Nanobody Replacements Against a DUF3240 Protein

The nanobody covers a helical face of a DUF3240 domain-containing protein from Curvibacter, along with neighbouring strands and loops. This surface mixes nonpolar side chains with polar groups and exposed backbone.

Target sequence: MSPVHLEPSMCLLTLSLPQALEETLLDALQALSEHPGPYTVLQGQSLGAGVDLPSAMEQVRGRARRTLVLTVLAQSTVPALIQALQASVPHPDISWWTAPLLQHGRLA

Starting nanobody: QLQLVESGGGLVQAGGSMRLSCAASGSIKDYNMGWHRQAPGKQRELVAAIIASIPTYDDSVKGRFTISRDNTKNTVYLQMNSLKVEDTAVYYCARLVFNPFEDPYWGQGTQVTVSS

This is the structural model for those sequences.
Amino acid sequence: MSPVHLEPSMCLLTLSLPQALEETLLDALQALSEHPGPYTVLQGQSLGAGVDLPSAMEQVRGRARRTLVLTVLAQSTVPALIQALQASVPHPDISWWTAPLLQHGRLA
Amino acid sequence: QLQLVESGGGLVQAGGSMRLSCAASGSIKDYNMGWHRQAPGKQRELVAAIIASIPTYDDSVKGRFTISRDNTKNTVYLQMNSLKVEDTAVYYCARLVFNPFEDPYWGQGTQVTVSS
């Protein structure tokens, strides 16, 4: 049993992007990682203040189609990955954030 | 398991230059490699990395530091120019891994002290 820590070593990285950029971002992640993934990809819609509507269909609907890409990695490595992604996919509509994990593991 | 040994640190006056080396126990040509540093009382932070063969740098060191590698010698370098007192830290070489099942591989670190 590991001792309780105040600063977790692992975090959940979430990338939010226009759905049209999904393949481009996933290809970049695969190219930048020697042991890629796993990545969990979710698709949905966003609305409200500050949401860009890049296509005519989205402008009619008032909702943007978004992709979320989720992955877990060591907190210390996140800056390097983000800087590499900024160099390869410098798109203003791609945003990211991290959340610390208290614990992680496999069931088997 | 890959082992990383840093060398080249020491005392240097502000404005001076220093080159750090990171000798790996095996091939690094396909690995993402980086330098981080940790000042007293602070968290370890990224300095520079080579990710998919492309160098990247923290904004605080851009234009002053250069990361490079020599795959025939299995060695990563950090050339540090125009050193500032705030660059004082222990510098660590790392193999960076971006997945939940492997920790980054760290060297033992080398002390860099910049005096005014």
């Amino acid at each position: 049993m590991s001792p309780v820590h105040l600063e977790p070593s692992m975090c959940l990285l979430t990338l939010s992007l226009p759905q049209a950029l999904e393949e481009t971002l996933l290809d970049a992640l695969q190219a930048l990682s020697e042991h890629p993934g796993p990545y969990t990809v979710l698709q949905g819609q966003s609305l409200g203040a500050g949401v860009d509507l890049p296509s005519a269909m989205e402008q009619v609907r008032g909702r943007a189609r978004r992709t979320l890409v989720l992955t877990v990695l060591a907190q210390s490595t996140v800056p390097a990955l983000i800087q590499a992604l900024q160099a390869s996919v410098p798109h203003p509509d791609i945003s990211w954030w991290t959340a610390p994990l208290l614990q992680h593991g496999r069931l088997a | 398991q890959l082992q990383l040994v840093e060398s080249g640190g020491g005392l240097v006056q502000a404005g001076g230059s220093m080159r750090l080396s990171c000798a790996a126990s095996g091939s690094i040509k396909d690995y993402n490699m980086g330098w981080h540093r940790q000042a007293p009382g602070k968290q370890r932070e990224l300095v520079a990395a080579i990710i998919a063969s492309i160098p990247t740098y923290d904004d605080s060191v851009k234009g002053r530091f250069t990361i490079s590698r020599d795959n025939t010698k299995n060695t990563v370098y950090l050339q540090m120019n125009s050193l500032k007192v705030e660059d004082t830290a222990v510098y660590y070489c790392a193999r960076l891994v971006f997945n939940p099942f492997e920790d980054p591989y760290w060297g033992q670190g080398t002390q860099v002290t910049v005096s005014s």

All structures and outcomes here are computed predictions, and none has been tested experimentally. Residues are numbered sequentially along each chain, without an antibody numbering scheme. Each step makes replacements in the baseline, the best binder so far, and is judged against it.

Step 1. Problem: Binder Y31 rests on target E34, binder T56 on target Q83, and binder F98 among target S33, L73, T77 and L81. What do Y31L, T56V and F98L, one in each CDR loop, do together? Solution: The combination is predicted to be very harmful. No reliable binding pose emerges, and this step cannot separate the three effects.

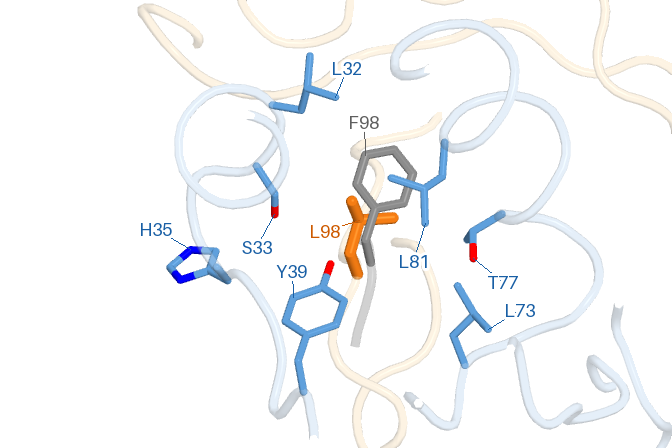
F98L near target L32, L73, T77 and L81, with the old side chain gray, the new one orange and the target's residues blue. Only one of the repeated predictions is pictured each time, with dashes for its possible hydrogen bonds; the text counts only contacts that most of the models share.

Step 2. Problem: In CDR1, binder N32 hydrogen bonds to the backbone of target L32, while its own backbone bonds to target E34. How does N32S fare? Solution: The prediction is that it is very harmful. The pose becomes uncertain, perhaps because serine is too short to reach the target backbone.

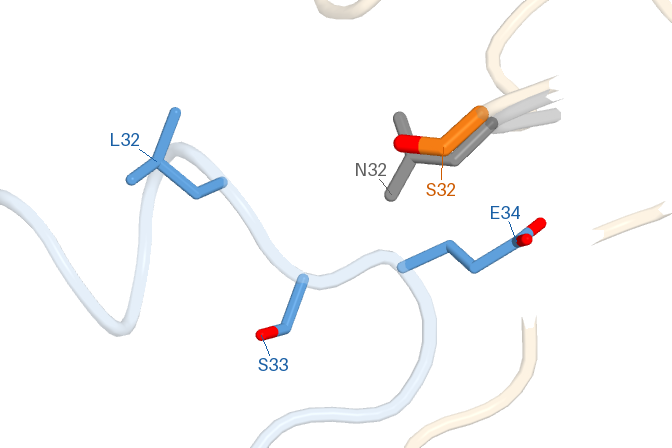
N32S overlaid on the baseline pose, beside target L32, S33 and E34.

Step 3. Problem: What if N32R puts a long, positive side chain at the same site, facing target L32 and E34? Solution: This too is predicted to be very harmful, leaving no dependable pose. Asparagine's hydrogen-bond geometry probably matters more here than a charge opposite to the target's glutamate.

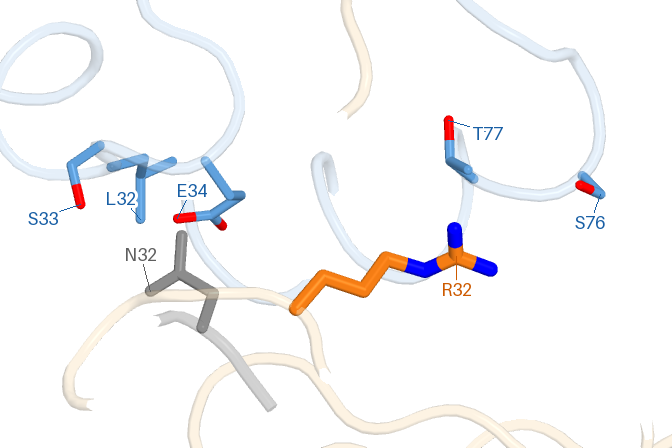
N32R with target L32, E34, S76 and T77.

Step 4. Problem: Binder F98, in CDR3, lies against target S33, L73, T77 and L81. What does adding a hydroxyl through F98Y do? Solution: Tyrosine is predicted to be severely harmful. The binder cannot be placed reliably, and a likely reason is that this largely nonpolar pocket accommodates a hydroxyl poorly.

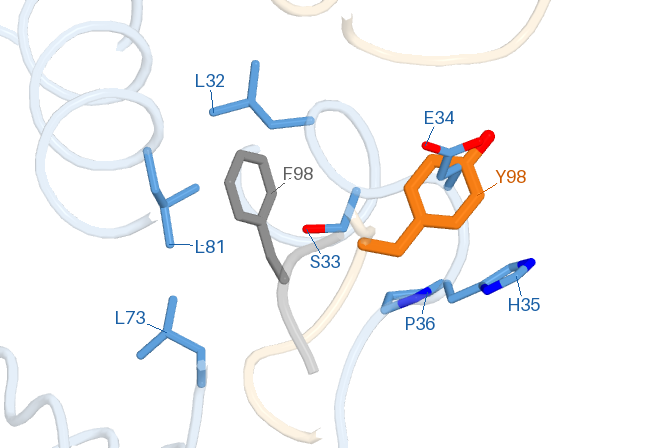
F98Y overlaid on the baseline pose, among target L32, S33, L73 and L81.

Step 5. Problem: Binder L96, in CDR3, only grazes target E34, T77 and A80. What follows from L96K? Solution: A very harmful effect is predicted, with no settled pose. Lysine may bring a charge into a sheltered spot better suited to hydrocarbon.

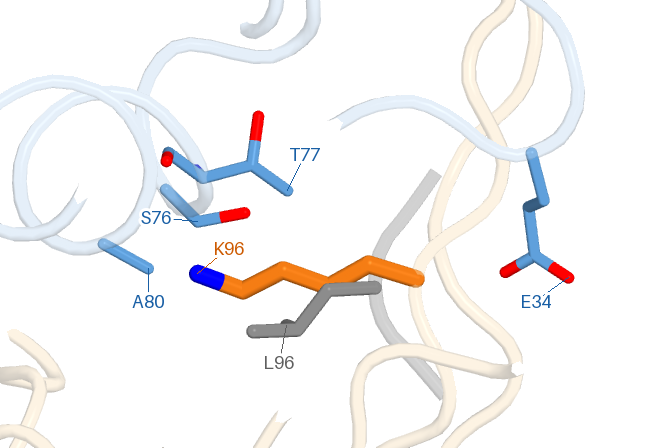
L96K overlaid on the baseline pose, near target E34, T77 and A80.

Step 6. Problem: What does F98L do alone, where the binder's ring meets target S33, L73, T77 and L81? Solution: It is predicted to be very harmful, and the pose is again unreliable. Leucine is nonpolar but probably fills the pocket less well than a flat ring. This replacement could account for step 1 by itself.

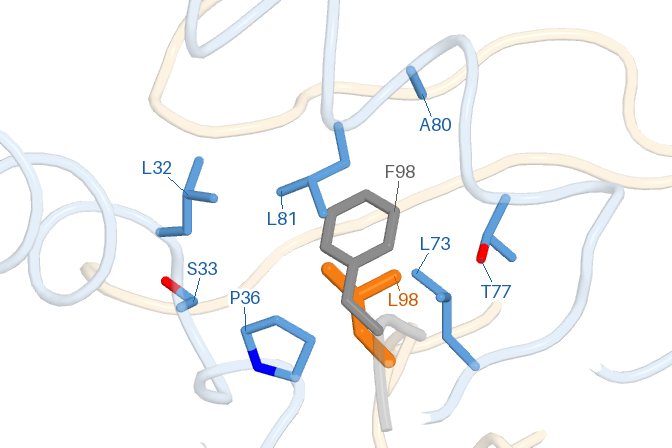
F98L among target L32, L73, T77 and L81.

Step 7. Problem: Binder L96 skims target T77, binder F98 occupies the pocket, and binder N99 hydrogen bonds to the backbone of target H35. How do L96N, F98W and N99S fare? Solution: Together they are predicted to be very harmful. No clear pose remains. Tryptophan may crowd the pocket, though its effect is not isolated.

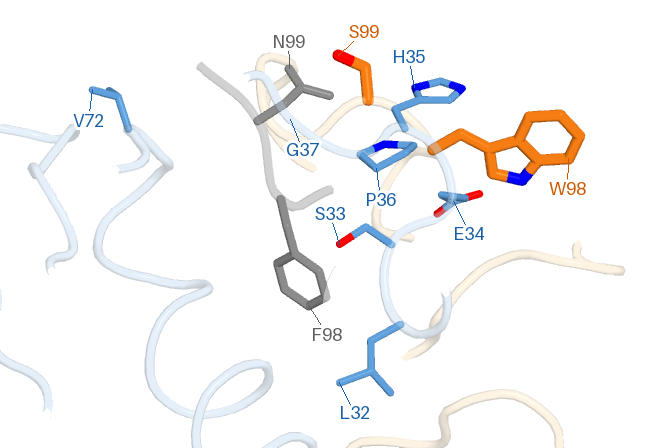
F98W and N99S overlaid on the baseline pose, near target L32, S33, H35 and V72.

Step 8. Problem: In CDR2, binder I51 presses against target L32 and A84. What comes of I51T? Solution: The replacement is predicted to be severely harmful, with the binder's placement in doubt. Smaller, more polar threonine presumably covers these nonpolar helix residues poorly.

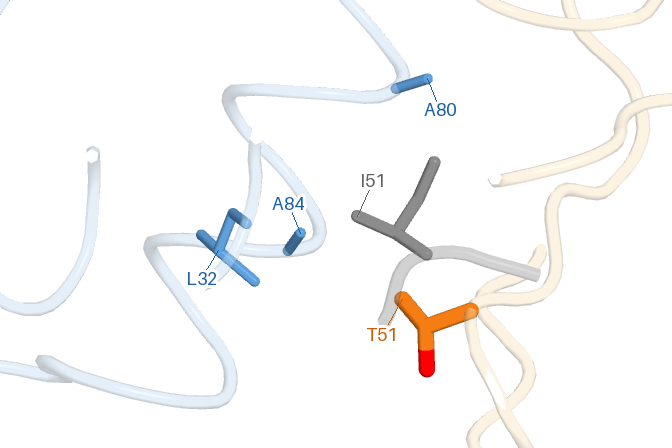
I51T overlaid on the baseline pose, facing target L32, A80 and A84.

Step 9. Problem: Binder Y31 touches target E34, binder I51 touches target L32 and A84, and binder P100, in CDR3, touches target P38 and V72. What about Y31W, I51L and P100E? Solution: The set is predicted to be very harmful and yields no trustworthy pose. Losing proline could loosen CDR3, but any of the three may be responsible.

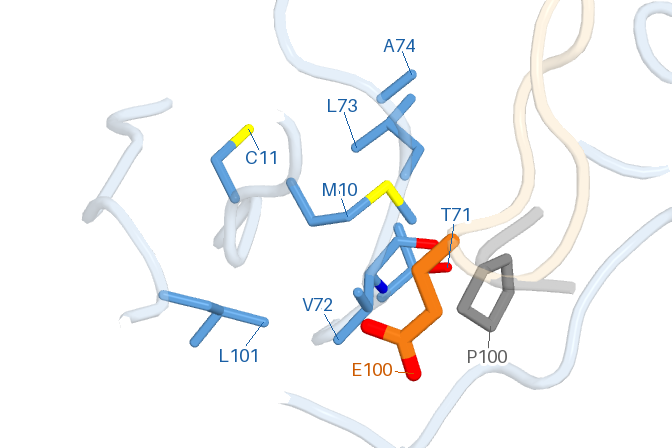
P100E overlaid on the baseline pose, near target M10, V72 and L101.

Step 10. Problem: Binder F101, in CDR3, leans on target P38 and R106. How does F101I compare? Solution: Isoleucine is predicted to be harmful, though less so than the earlier replacements. The pose is uncertain; a branched side chain may substitute poorly for a broad ring.

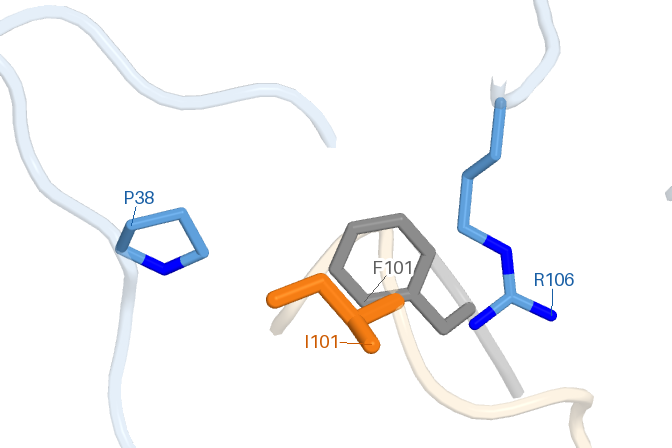
F101I beside target P38 and R106.

Step 11. Problem: Binder E102, in CDR3, hydrogen bonds to target H35. What does E102I do? Solution: It is predicted to be very harmful. Isoleucine's side chain cannot form that bond, which may explain why no firm pose appears. The starting design remains the baseline.

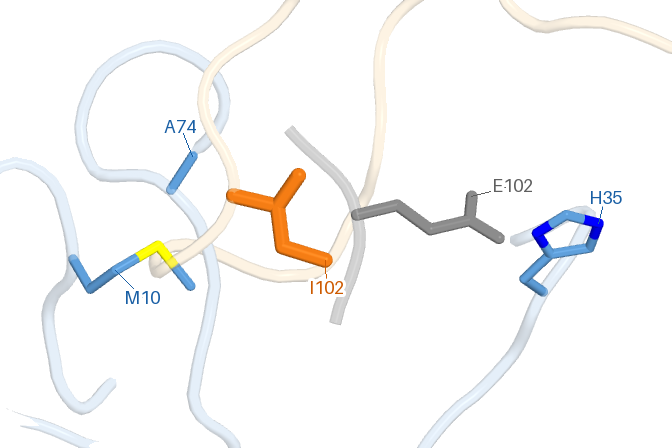
E102I overlaid on the baseline pose, near target M10, H35 and A74.

Step 12. Problem: Binder N99, in CDR3, hydrogen bonds to the backbone of target H35. What does N99V do? Solution: Valine is predicted to be helpful and joins the baseline. It only brushes target H35, G37, V72 and L73, but its neighbours shift. Binder F101 leaves target P38 to lie against target V72 and form a backbone-to-backbone hydrogen bond with it, and binder framework residue Q43 meets target E7. Binder F98 loses target L73, and binder P100 loses target V72. Valine favors extended backbones, so it may help CDR3 pair with the target's strand.

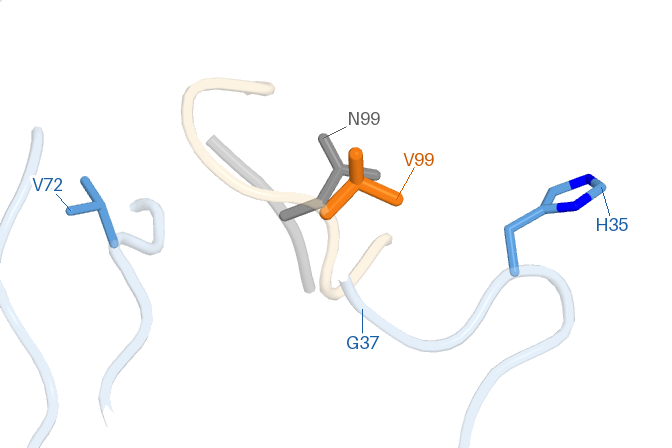
N99V with target H35, G37 and V72.

Step 13. Problem: Binder T56 touches target Q83, binder R95 in CDR3 forms a salt bridge with target E34, and binder F101 contacts target V72 and H104. What results from T56V, R95G and F101S? Solution: A very harmful outcome is predicted, without a dependable pose. Losing the salt bridge or the ring is a plausible cause, but their effects are mixed here.

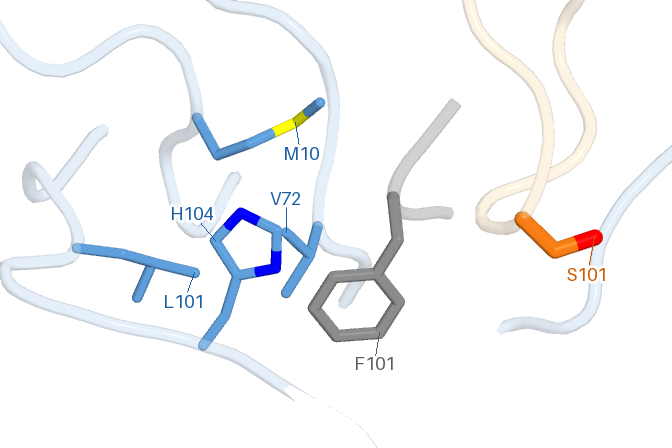
F101S overlaid on the baseline pose, near target M10, V72, L101 and H104.

Step 14. Problem: Binder I51 now covers target L32, A80 and A84. How does I51T fare with N99V in place? Solution: Once more it is predicted to be very harmful, and the pose is unresolved. The repeat suggests that this patch needs nonpolar bulk with either version of CDR3.

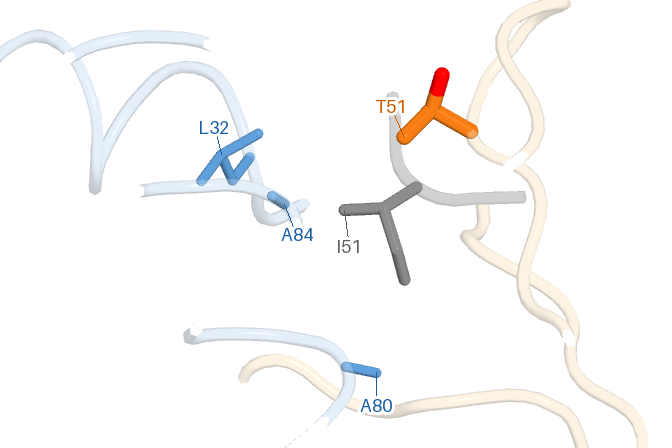
I51T overlaid on the baseline pose, beside target L32, A80 and A84.

Step 15. Problem: Binder S53, in CDR2, has no consistent contact with the target. What does S53T do? Solution: It is predicted to be helpful and is carried forward. Threonine makes no lasting contact either, but binder I54 now reaches target A84 and A87, and binder T56 gains target A84. The extra methyl group may act indirectly, shaping the loop against the helix.

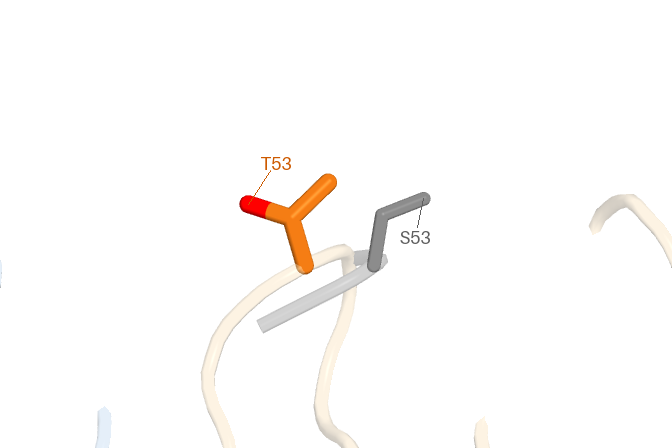
S53T, with no target residue close enough to draw.

Step 16. Problem: Binder A52, in CDR2, grazes target A31 and L32; binder T56 sits on target A80, Q83 and A84; and binder L96 skims target E34, T77 and A80. What do A52G, T56V and L96I do? Solution: The trio is predicted to be helpful, and all three enter the baseline. Binder G52 has no persistent contact, V56 keeps the same partners, and I96 rests against target T77. A closer nonpolar fit along the helix is plausible, although no single replacement can take the credit.

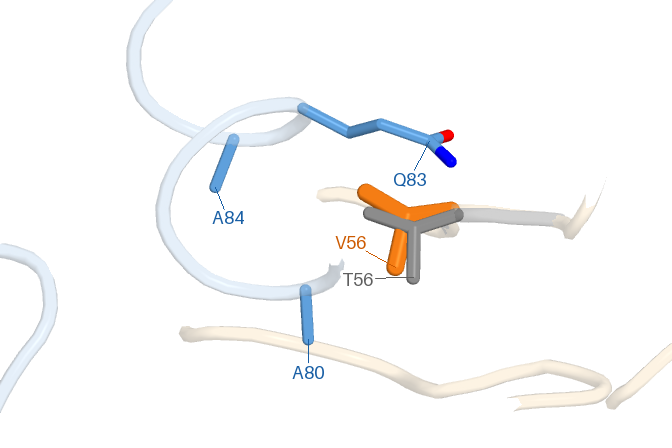
T56V against target A80, Q83 and A84.

Step 17. Problem: Binder N32 still bonds to the backbone of target L32. What does N32S do in this baseline? Solution: Serine is predicted to be harmful, though less than in step 2. The binder keeps a pose, but its S32 lacks the bond and only brushes target L32 and E34. Contacts gained elsewhere may cushion the loss.

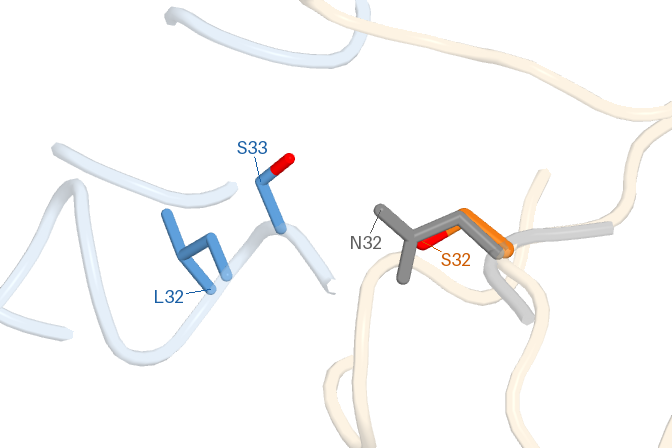
N32S beside target L32 and S33.

Step 18. Problem: Binder F101 shares a backbone hydrogen bond with target V72 and lies against target V72 and H104. How does F101N fare? Solution: The prediction is that it is harmful. Asparagine touches and hydrogen bonds to target H104, and binder P100 regains target V72, but binder residue 101 loses both of its links to that valine. The new polar contact apparently cannot make up for them.

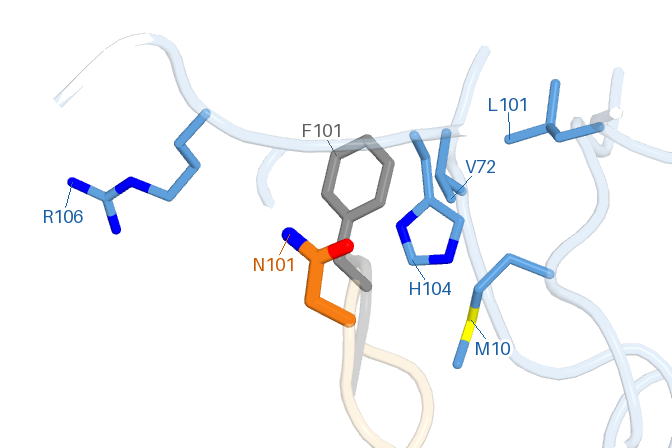
F101N near target M10, V72, H104 and R106.

The best design is the baseline from step 16, carrying A52G, S53T, T56V, L96I and N99V. It is predicted to be far better than the start, with moderate confidence in its modelled interface.

Final nanobody: QLQLVESGGGLVQAGGSMRLSCAASGSIKDYNMGWHRQAPGKQRELVAAIIGTIPVYDDSVKGRFTISRDNTKNTVYLQMNSLKVEDTAVYYCARIVFVPFEDPYWGQGTQVTVSS

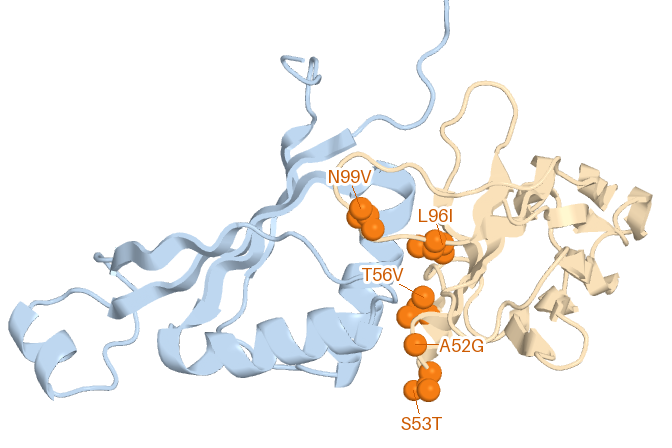
The whole final complex, with the target pale blue, the binder pale orange and side chains that differ from the start as orange spheres.

Against this target, the predictions favor nonpolar cover for the helices: binder F98 against target L73, T77 and L81, and binder I51 against target L32, A80 and A84. Binder I54, V56 and I96 extend that cover, the last two supported only as a group with G52. Binder T53 and V99 seem to help through loop shape, and phenylalanine is the preferred residue tried at binder position 101, whose backbone pairs with target V72.

Among polar side chains, the predictions favor keeping binder N32, which bonds to the target backbone, and binder E102, which starts out bonded to target H35. The salt bridge from binder R95 to target E34 probably matters too, though it is never removed alone. On the binder, the predictions disfavor shrinking or hydroxylating F98, shortening or charging N32, removing the ring of F101, and placing threonine at 51, lysine at 96 or isoleucine at 102.